# Mutating an antibody Fv against a Sphingomonadaceae response regulator

The target is a response regulator from Sphingomonadaceae, possibly a single domain of it.

Target sequence: MSIERVLIVEDEPLIAMMLEDFLEMLGKQLAGTCDTVQSALATIADERPDAAILDINLSGGEKSWAVADALAAAGIPFVLSSGGDEVTDGHADRPRLTKPYTMDGVEKALAALDT

Starting heavy (HC) and light (LC) chains, each numbered sequentially: VH: QVQLVQSGAEVKKPGSSVKVSCKASGGSFYRDAVSWVRQAPGQGLEWMGWILPSRSHPNYAQKFQGRVIITADESSNTAYMELNSLKSEDTAVYYCAKARIDFLPYPGGAYVVTMEIWGQGTMVTVSS VL: DIVLTQTPLSLPVSLGDQASISCRSSQSLLDSYAGAGLHWYLQKPGQSPKLLIYKVSNRFSGVPDRFSGSGSGTDFTLKISRVEAEDLGVYFCSQNGNDPSITFGAGTKLELK

Predicted starting complex, target first:
């Protein structure tokens, strides 16, 4: 499986922009950037990403577990991004991306999805 | 080539508010920030805040937190800076600038902000 | 907060002189960003500031090659090899860190003797 088109689900705009730039530097395409559960679910249906980087905590206290479940149901591999030790809801085995994010860290996290 | 055109000079009384506009012509803001910088007469430059118009995400300098509101209307390629509760010390030329943001691959979370294109400035005079 | 200290604050010159302006940061910029966050602006009389040098040493589009920037760590320098009348004005260094930490030096006025 080749990862080429990546969805970003992230509510902090500078972090989202940073991840977009890192994907470009790594030769990946952006399937979309979403900051809500609703927009992420629509993008999964419309754009069919090859992989996703999924922030656990979105704005307003919203958790992204519905997006994780949709990705899993669609067979789309994903990395969980967080600033803490929060491991819940049956996705504990997913690769993790932890702050501070680096291009090397993003590359390694995406590479972990190619197994 | 993008140019930034700001609204005209204003004279205000203490306690009032001012809203300065900054319109991009010959292009759009795209993924760049719009930064606001002021300069009191005979003084240096003081950064006030910035916004990412594509994301409607403002960031304020601590000194101005609670007094400044920075907004953008992406459809009109215009950013705005509103400064409330004006004092005589707010007399200054207010500049907008289109700022490129470059994210560094390391160390993590680092970025560079470069104010590449500046508006002509808006003189705001606060006097009783 | 990263404080930028410019020296001198006033630099009287004759046309054709070499000029050198210093900007010293209160923290090493190498530790924060790979030499990248230090910029130089020129504000000519009656005009808005204009970008000259970005990321320590890179000339912005249209900037003559008589302008050069250098430095690392805490010490940065802008040099003008042969001052021309159009170079007169106030030079500011700036740096960014995390929001909202963009700061400027106090400025160096380049003026005729």
């Amino acid at each position: 499986m080749s990862i080429e088109r990546v969805l970003i689900v992230e509510d902090e705009p500078l972090i989202a922009m940073m991840l977009e730039d890192f994907l470009e530097m790594l030769g990946k395409q952006l399937a979309g950037t979403c900051d809500t559960v609703q927009s992420a679910l629509a993008t999964i249906a419309d754009e069919r990403p090859d992989a996703a980087i999924l922030d656990i905590n979105l704005s307003g206290g919203e958790k992204s577990w519905a997006v994780a479940d949709a990705l899993a149901a669609a067979g789309i591999p994903f990395v969980l991004s967080s600033g803490g030790d929060e491991v819940t809801d049956g996705h504990a085995d997913r690769p993790r991306l932890t702050k501070p994010y680096t291009m090397d860290g993003v590359e390694k996290a995406l590479a972990a999805l190619d197994t | 080539q993008v140019q930034l055109v700001q609204s005209g000079a204003e004279v205000k009384k203490p306690g009032s508010s001012v809203k300065v506009s900054c319109k991009a012509s010959g292009g759009s803001f795209y993924r760049d920030a719009v930064s606001w910088v002021r300069q009191a007469p005979g003084q240096g430059l003081e950064w006030m805040g910035w916004i990412l118009p594509s994301r409607s995400h403002p960031n304020y300098a601590q000194k101005f937190q609670g007094r400044v509101i920075i907004t953008a209307d992406e459809s009109s390629n215009t950013a705005y800076m509103e400064l409330n509760s004006l004092k005589s010390e707010d007399t200054a030329v207010y500049y907008c600038a289109k700022a490129r943001i470059d994210f560094l691959p390391y160390p993590g979370g680092a970025y560079v902000v470069t104010m590449e294109i500046w508006g002509q400035g808006t003189m705001v005079t606060v006097s009783s | 907060d990263i404080v930028l200290t410019q020296t001198p604050l006033s630099l009287p010159v004759s046309l054709g002189d070499q000029a050198s302006i210093s900007c010293r940061s209160s923290q090493s910029l190498l530790d924060s960003y790979a030499g990248a966050g230090l910029h130089w602006y020129l504000q000519k009389p009656g005009q808005s500031p204009k970008l000259l040098i970005y990321k320590v040493s890179n000339r912005f589009s249209g900037v003559p090659d008589r302008f050069s920037g250098s430095g690392s760590g805490t010490d940065f320098t802008l040099k003008i090899s042969r001052v021309e009348a159009e170079d007169l004005g106030v030079y500011f260094c700036s740096q960014n860190g995390n929001d909202p930490s963009i700061t400027f030096g106090a400025g160096t006025k380049l003026e005729l003797k």

Every structure, and every gain, loss or tie in binding, is computed rather than measured.

## Variant 1

Q: HC Pro107, in CDR-H3, grazes target Thr102. Is proline 107 to valine expected to enhance or reduce affinity?

A: Expected to enhance it, so this becomes the current lead. Val107 only brushes target Tyr101 and Thr102, but neighbouring HC Tyr106 now packs against target Met103. Removing the proline ring may let the loop settle differently.

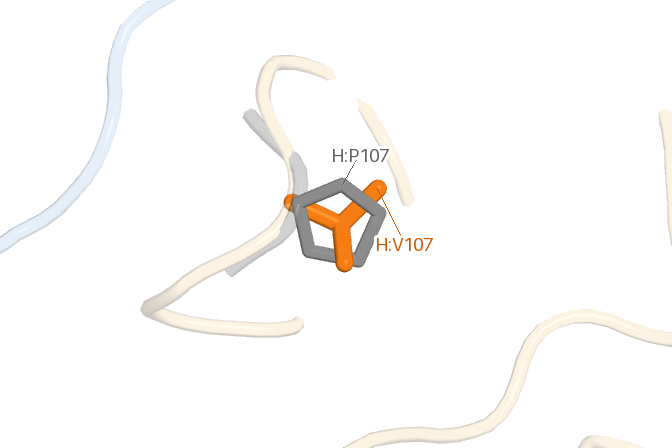
HC proline 107 to valine, with no target residue near enough to draw; close-ups show old side chains gray, new ones orange and target residues blue. These views use one predicted model apiece and draw its polar contacts as dashes; only those that persist from model to model count as bonds in the text.

## Variant 2

Q: In CDR-H3, HC Leu104 skims target Phe22, and HC Tyr111 rests on target Leu14. Before I order leucine 104 to tyrosine with tyrosine 111 to leucine, do they hurt predicted binding?

A: Yes, badly. Tyr104 still just skims Phe22, while Leu111 hardly reaches Leu14. HC Arg55 gains contact with target Met17, but HC Gly109 loses its backbone hydrogen bond to target Tyr101. Position 111 may need a ring, though either mutation could be responsible.

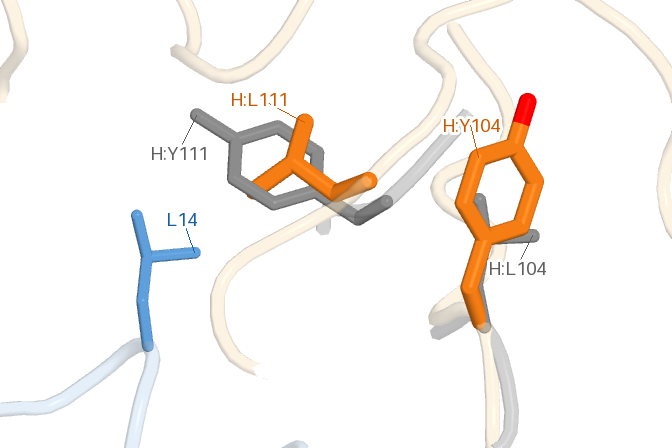
HC leucine 104 to tyrosine and tyrosine 111 to leucine, with target Leu14.

## Variant 3

Q: In CDR-H3, HC Ile101 brushes target Leu14, and HC Phe103 lies against target Leu14, Met17, Met18 and Asp21. What is the predicted consequence of isoleucine 101 to valine with phenylalanine 103 to valine?

A: Greatly reduced binding is predicted, with no reliable placement on the target. Valine is probably too short to cover the largely hydrophobic helix face beneath Phe103, although the mutation at 101 may contribute.

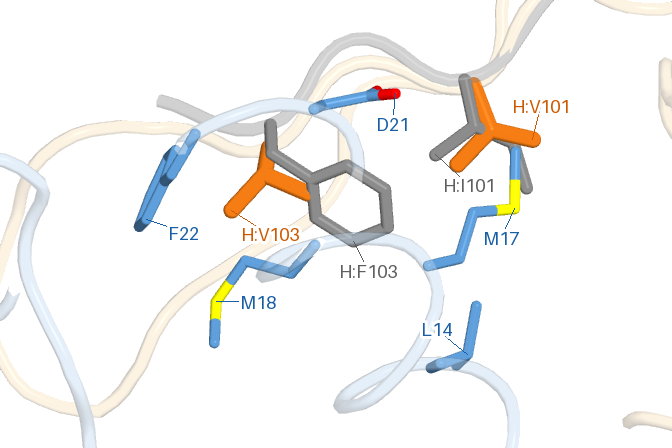
HC isoleucine 101 and phenylalanine 103 to valines, overlaid on the earlier pose, with target Leu14, Met17, Met18, Asp21 and Phe22.

## Variant 4

Q: LC Leu30, in CDR-L1, makes no lasting target contact. Estimate whether leucine 30 to valine improves, impairs or maintains binding.

A: It likely maintains binding, and the current lead stays. Val30 also stays clear of the target, which presumably explains why shortening the side chain matters little.

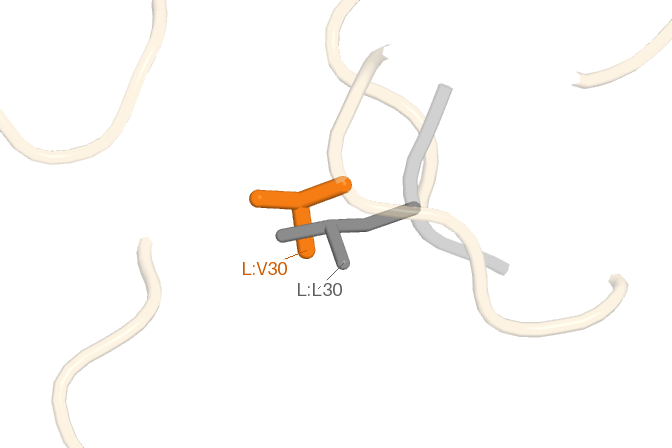
LC leucine 30 to valine, with no target residue near enough to draw.

## Variant 5

Q: HC Leu52, in CDR-H2, contacts target Leu14 and Met17, and HC Tyr111 contacts Leu14. Is leucine 52 to valine with tyrosine 111 to phenylalanine expected to enhance or reduce affinity?

A: Expected to do neither, so neither is kept. Val52 retains only Met17, which HC Arg55 now also touches. Phe111 still rests on Leu14, suggesting that the ring matters more than the hydroxyl.

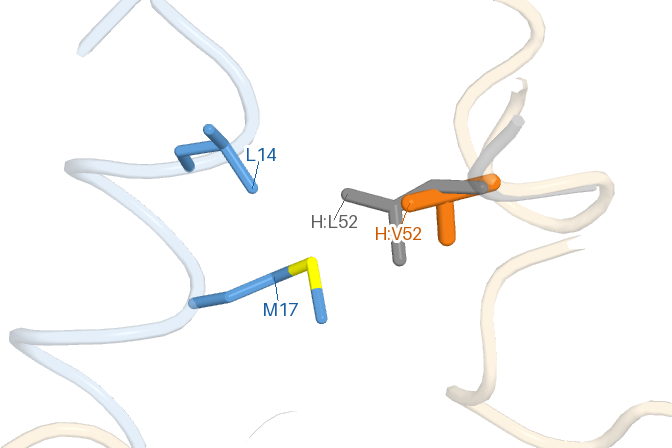
HC leucine 52 to valine, with target Leu14 and Met17.

## Variant 6

Q: HC Phe103 covers target Leu14, Met17, Met18 and Asp21. HC Pro105 sits against target Met103, and their backbones share a hydrogen bond. Would phenylalanine 103 to tyrosine with proline 105 to glycine hurt predicted binding?

A: Yes, severely, and no dependable pose emerges. A hydroxyl could be costly to bury among hydrophobic side chains, while glycine gives up proline's packing surface and rigidity. The two effects cannot be separated here.

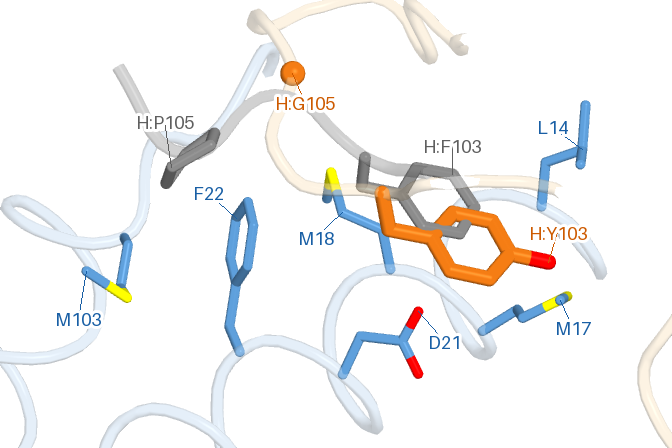
HC phenylalanine 103 to tyrosine and proline 105 to glycine, overlaid on the earlier pose, with target Leu14, Met17, Met18, Asp21, Phe22 and Met103.

## Variant 7

Q: HC Phe103 and Tyr111 both press on target Leu14, with Phe103 extending to Met17, Met18 and Asp21. Summarise the predicted effect of phenylalanine 103 to arginine with tyrosine 111 to leucine.

A: Sharply reduced binding is predicted, and the binder's position is uncertain. Arginine could in principle pair with Asp21, but its charge probably suits the surrounding leucine and methionines poorly. Leu14 also loses both aromatic partners at once.

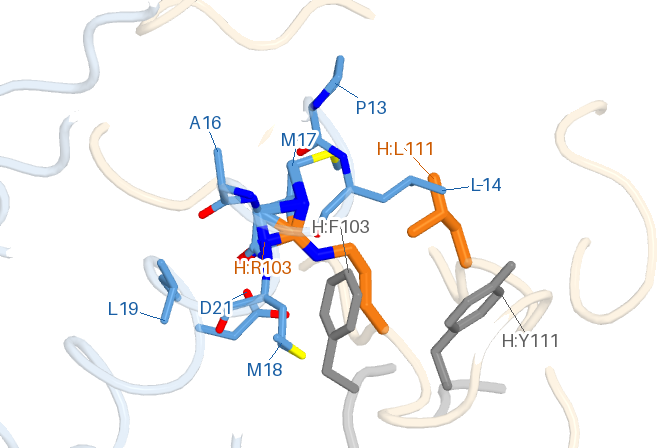
HC phenylalanine 103 to arginine and tyrosine 111 to leucine, with target residues including Leu14, Met17, Met18 and Asp21.

## Variant 8

Q: HC Arg31, in CDR-H1, lies along target Met17 and forms salt bridges with target Glu20 and Asp21. Estimate how arginine 31 to phenylalanine affects binding.

A: It likely impairs binding. Phe31 holds no consistent contact with the target. This lone mutation suggests that the acidic part of the helix favors a long, positively charged partner, which a neutral ring cannot replace.

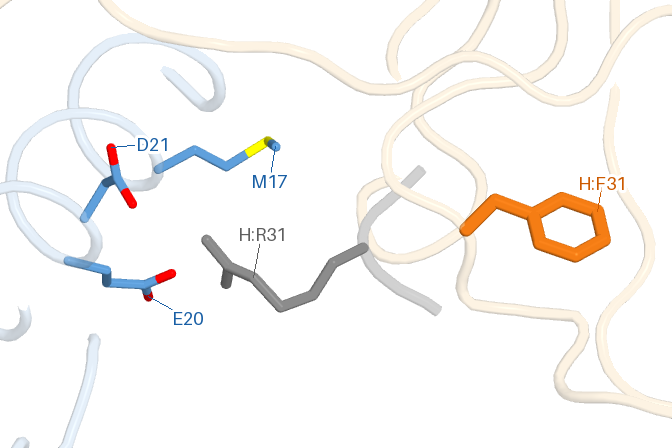
HC arginine 31 to phenylalanine, with target Met17, Glu20 and Asp21.

## Variant 9

Q: HC Gly109, in CDR-H3, makes a backbone hydrogen bond with the backbone of target loop residue Tyr101. Is glycine 109 to proline expected to enhance or reduce affinity?

A: Expected to reduce it greatly. Pro109 has no stable target contact, and new packing between HC Pro105 and target Phe22 does not compensate. Proline lacks an amide hydrogen and restricts backbone angles, so it probably disrupts this close approach.

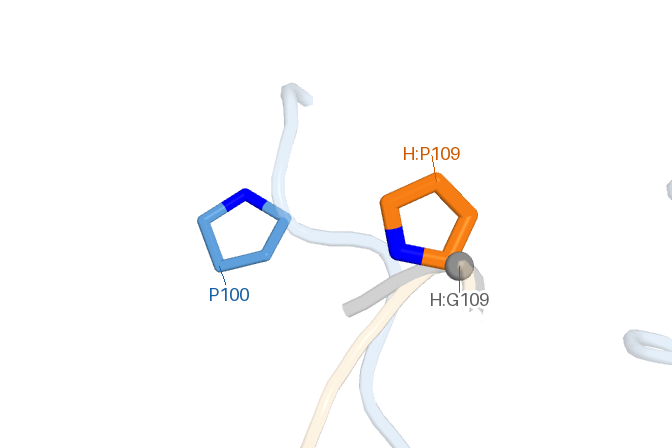
HC glycine 109 to proline, with target Pro100.

## Variant 10

Q: HC His57, in CDR-H2, rests on target Pro13, and HC Tyr106 contacts target Met103 and Asp104. Before I order histidine 57 to phenylalanine with tyrosine 106 to aspartate, do they hurt predicted binding?

A: No, they help, and both join Val107 in the current lead. Phe57 reaches target Leu14 as well as Pro13, while Asp106 merely grazes target Thr102. A more hydrophobic ring plausibly suits this nonpolar patch, but neither mutation is tested alone. The packing by Tyr106 appears dispensable.

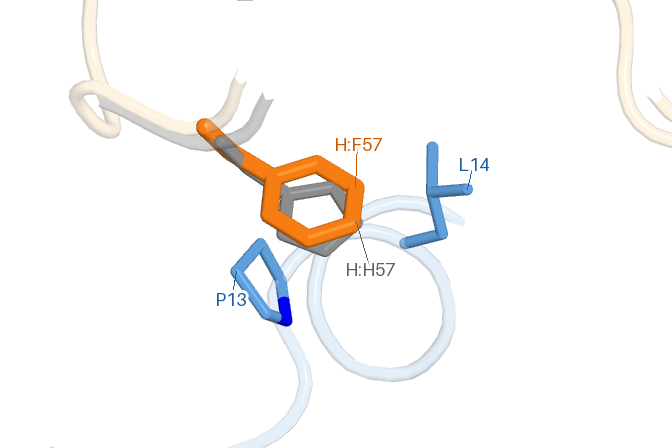
HC histidine 57 to phenylalanine, with target Pro13 and Leu14.

## Variant 11

Q: HC Arg55, in CDR-H2, now lies against target Pro13 and Met17, while HC Thr114, in CDR-H3, has no regular target contact. Summarise the predicted effect of arginine 55 to tyrosine with threonine 114 to isoleucine.

A: Binding is predicted to be essentially unaltered, and the current lead stands. Tyr55 keeps the same partners, Ile114 stays off the target, and HC Pro105 gains contact with target Phe22. Position 55 seems to need packing surface more than charge.

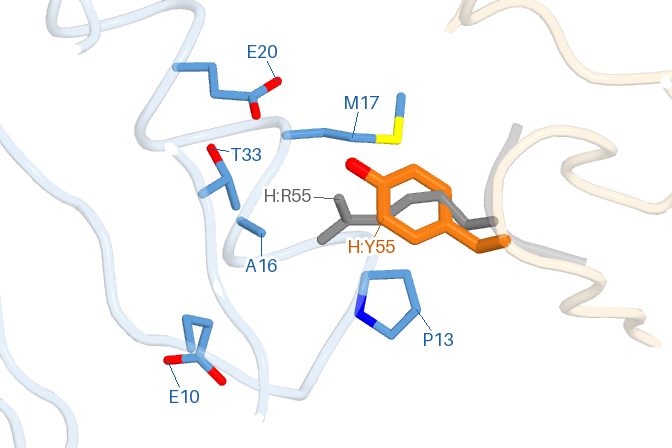
HC arginine 55 to tyrosine, with target residues including Pro13, Met17 and Glu20.

## Variant 12

Q: HC Leu52 packs against target Leu14 and Met17, and HC Arg55 against target Pro13 and Met17. Estimate how leucine 52 to glutamine with arginine 55 to serine affects binding.

A: They likely impair it severely. Gln52 keeps only Met17, Ser55 falls out of contact, and HC Phe57 loses Leu14. Together, the polar replacements probably strip too much of the cover that CDR-H2 gives this hydrophobic surface.

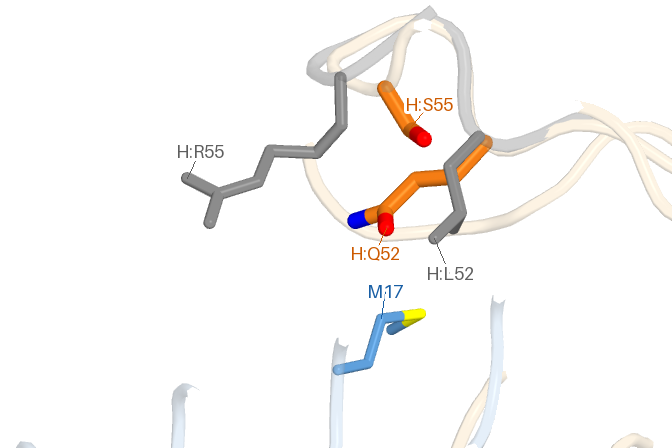
HC leucine 52 to glutamine and arginine 55 to serine, with the earlier binder overlaid on the new pose and target Met17 drawn.

## Variant 13

Q: HC Arg55 contacts target Pro13 and Met17, and HC Phe103 spans target Leu14, Met17, Met18 and Asp21. Is arginine 55 to leucine with phenylalanine 103 to tryptophan expected to enhance or reduce affinity?

A: Expected to reduce it greatly, leaving no trustworthy binding geometry. Both replacements are hydrophobic, so shape may be the problem. Tryptophan could be too bulky at 103, or leucine too short at 55.

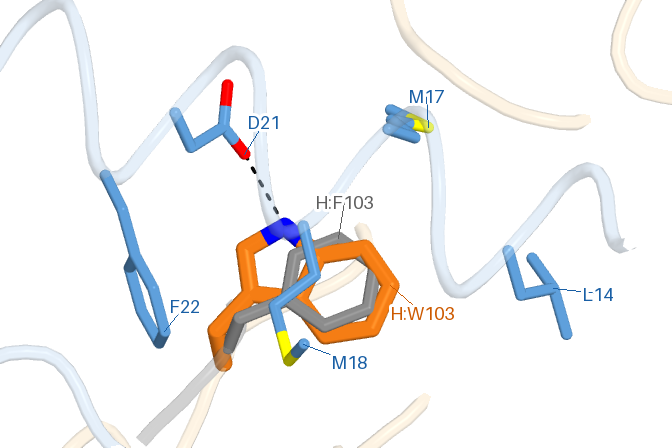
HC phenylalanine 103 to tryptophan, with target Leu14, Met17, Met18, Asp21 and Phe22.

## Variant 14

Q: HC Phe57 covers target Pro13 and Leu14. In the current lead, HC Gly109 only brushes target Met18, Pro100 and Tyr101. Would phenylalanine 57 to alanine with glycine 109 to aspartate hurt predicted binding?

A: Yes, heavily, and the complex cannot be modelled with confidence. Alanine removes the ring's packing surface, while aspartate may force a charged side chain into a space better suited to glycine. Either could explain the loss.

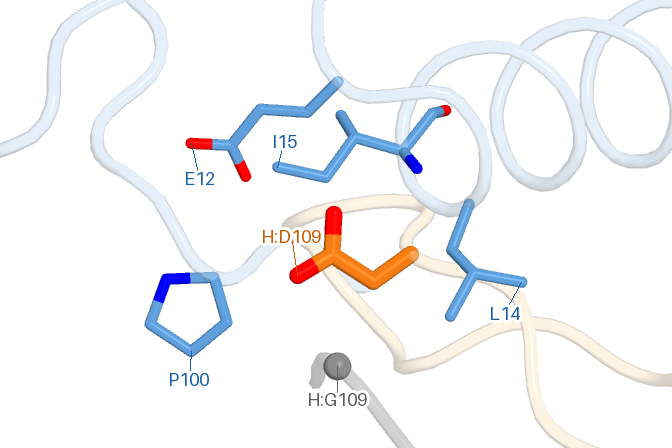
HC glycine 109 to aspartate, overlaid on the earlier pose, with target Glu12, Leu14, Ile15 and Pro100.

## Variant 15

Q: HC Leu52 rests on target Leu14 and Met17, and HC Ile101 just reaches Leu14. What is the predicted consequence of leucine 52 to methionine with isoleucine 101 to lysine?

A: Much weaker binding is predicted, without a convincing pose. Methionine is a fairly conservative replacement, so a lysine charge near Leu14 is the likelier cause. That remains an inference, with no new contacts to support it.

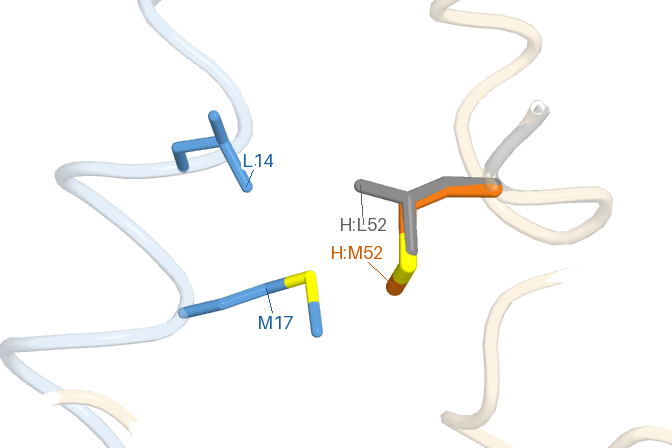
HC leucine 52 to methionine, overlaid on the earlier pose, with target Leu14 and Met17.

## Variant 16

Q: HC Phe103 contacts target Leu14, Met17, Met18 and Asp21, while HC Gly108, in CDR-H3, skims target Pro100, Tyr101 and Thr102. Estimate how phenylalanine 103 to leucine with glycine 108 to tryptophan affects binding.

A: They likely impair it greatly, and no reliable arrangement is found. Leucine may not reproduce the ring's broad, flat fit, and tryptophan may crowd the target loop.

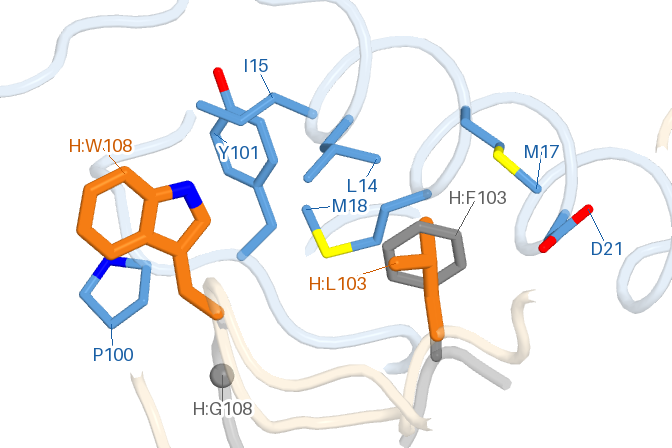
HC phenylalanine 103 to leucine and glycine 108 to tryptophan, with target residues including Leu14, Met17, Met18, Pro100 and Tyr101.

## Variant 17

Q: HC Arg55 lies against target Pro13 and Met17, and HC Gly108 lightly touches target Pro100, Tyr101 and Thr102. Is arginine 55 to tyrosine with glycine 108 to alanine expected to enhance or reduce affinity?

A: Expected to enhance it, and both mutations enter the current lead. Tyr55 preserves the old contacts, while Ala108 packs against Pro100 and Tyr101. Its methyl group may fill a small gap. The neutral result with Tyr55 in variant 11 points toward Ala108, though neither variant isolates a mutation.

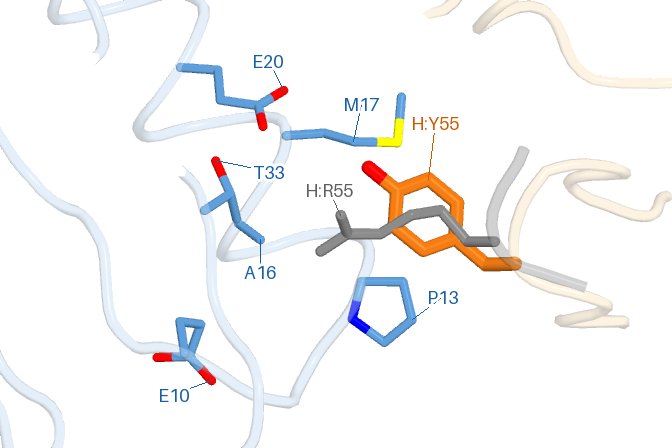
HC arginine 55 to tyrosine, with target residues including Pro13, Met17 and Glu20.

## What the predictions favor

Variant 17 is the best design overall, predicted to bind far better than the start and with a confidently modelled interface. It carries HC Tyr55, Phe57, Asp106, Val107 and Ala108, with the LC unchanged.

Final sequences: VH: QVQLVQSGAEVKKPGSSVKVSCKASGGSFYRDAVSWVRQAPGQGLEWMGWILPSYSFPNYAQKFQGRVIITADESSNTAYMELNSLKSEDTAVYYCAKARIDFLPDVAGAYVVTMEIWGQGTMVTVSS VL: DIVLTQTPLSLPVSLGDQASISCRSSQSLLDSYAGAGLHWYLQKPGQSPKLLIYKVSNRFSGVPDRFSGSGSGTDFTLKISRVEAEDLGVYFCSQNGNDPSITFGAGTKLELK

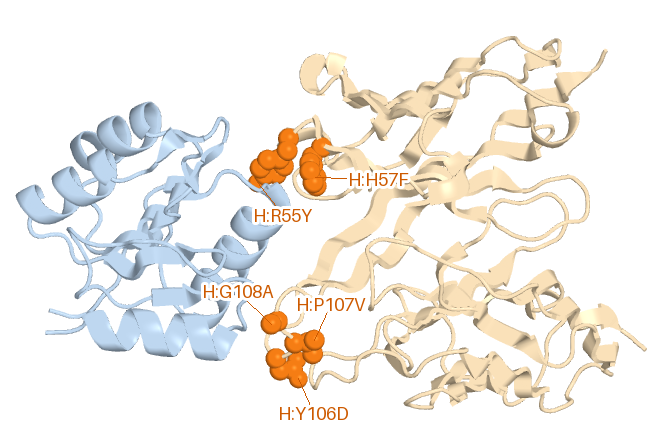
The whole final complex, with the target pale blue, the binder pale orange and side chains that differ from the start as orange spheres.

The predictions favor hydrophobic and aromatic cover over target Pro13, Leu14, Met17 and Met18, supplied by HC Trp50, Leu52, Tyr55, Phe57, Phe103 and Tyr111. Phe103 looks especially worth keeping, since every variant replacing it fares far worse, although each carries a second mutation. Position 111 appears to accept either tyrosine or phenylalanine. At the acidic edge, HC Arg31 is favored for its salt bridges to target Glu20 and Asp21.

Along target Pro100 to Met103, the predictions favor a close fit by compact residues. HC Pro105 supplies packing and a backbone hydrogen bond to Met103, alongside alanine at HC 108, glycine at 109 and valine at 107. They disfavor proline at HC 109 and losing the arginine at HC 31. Less certainly, because the mutations come in pairs, they also disfavor bulk at HC 108, charge at HC 101, 103 or 109, and markedly smaller or more polar side chains over the hydrophobic helix face.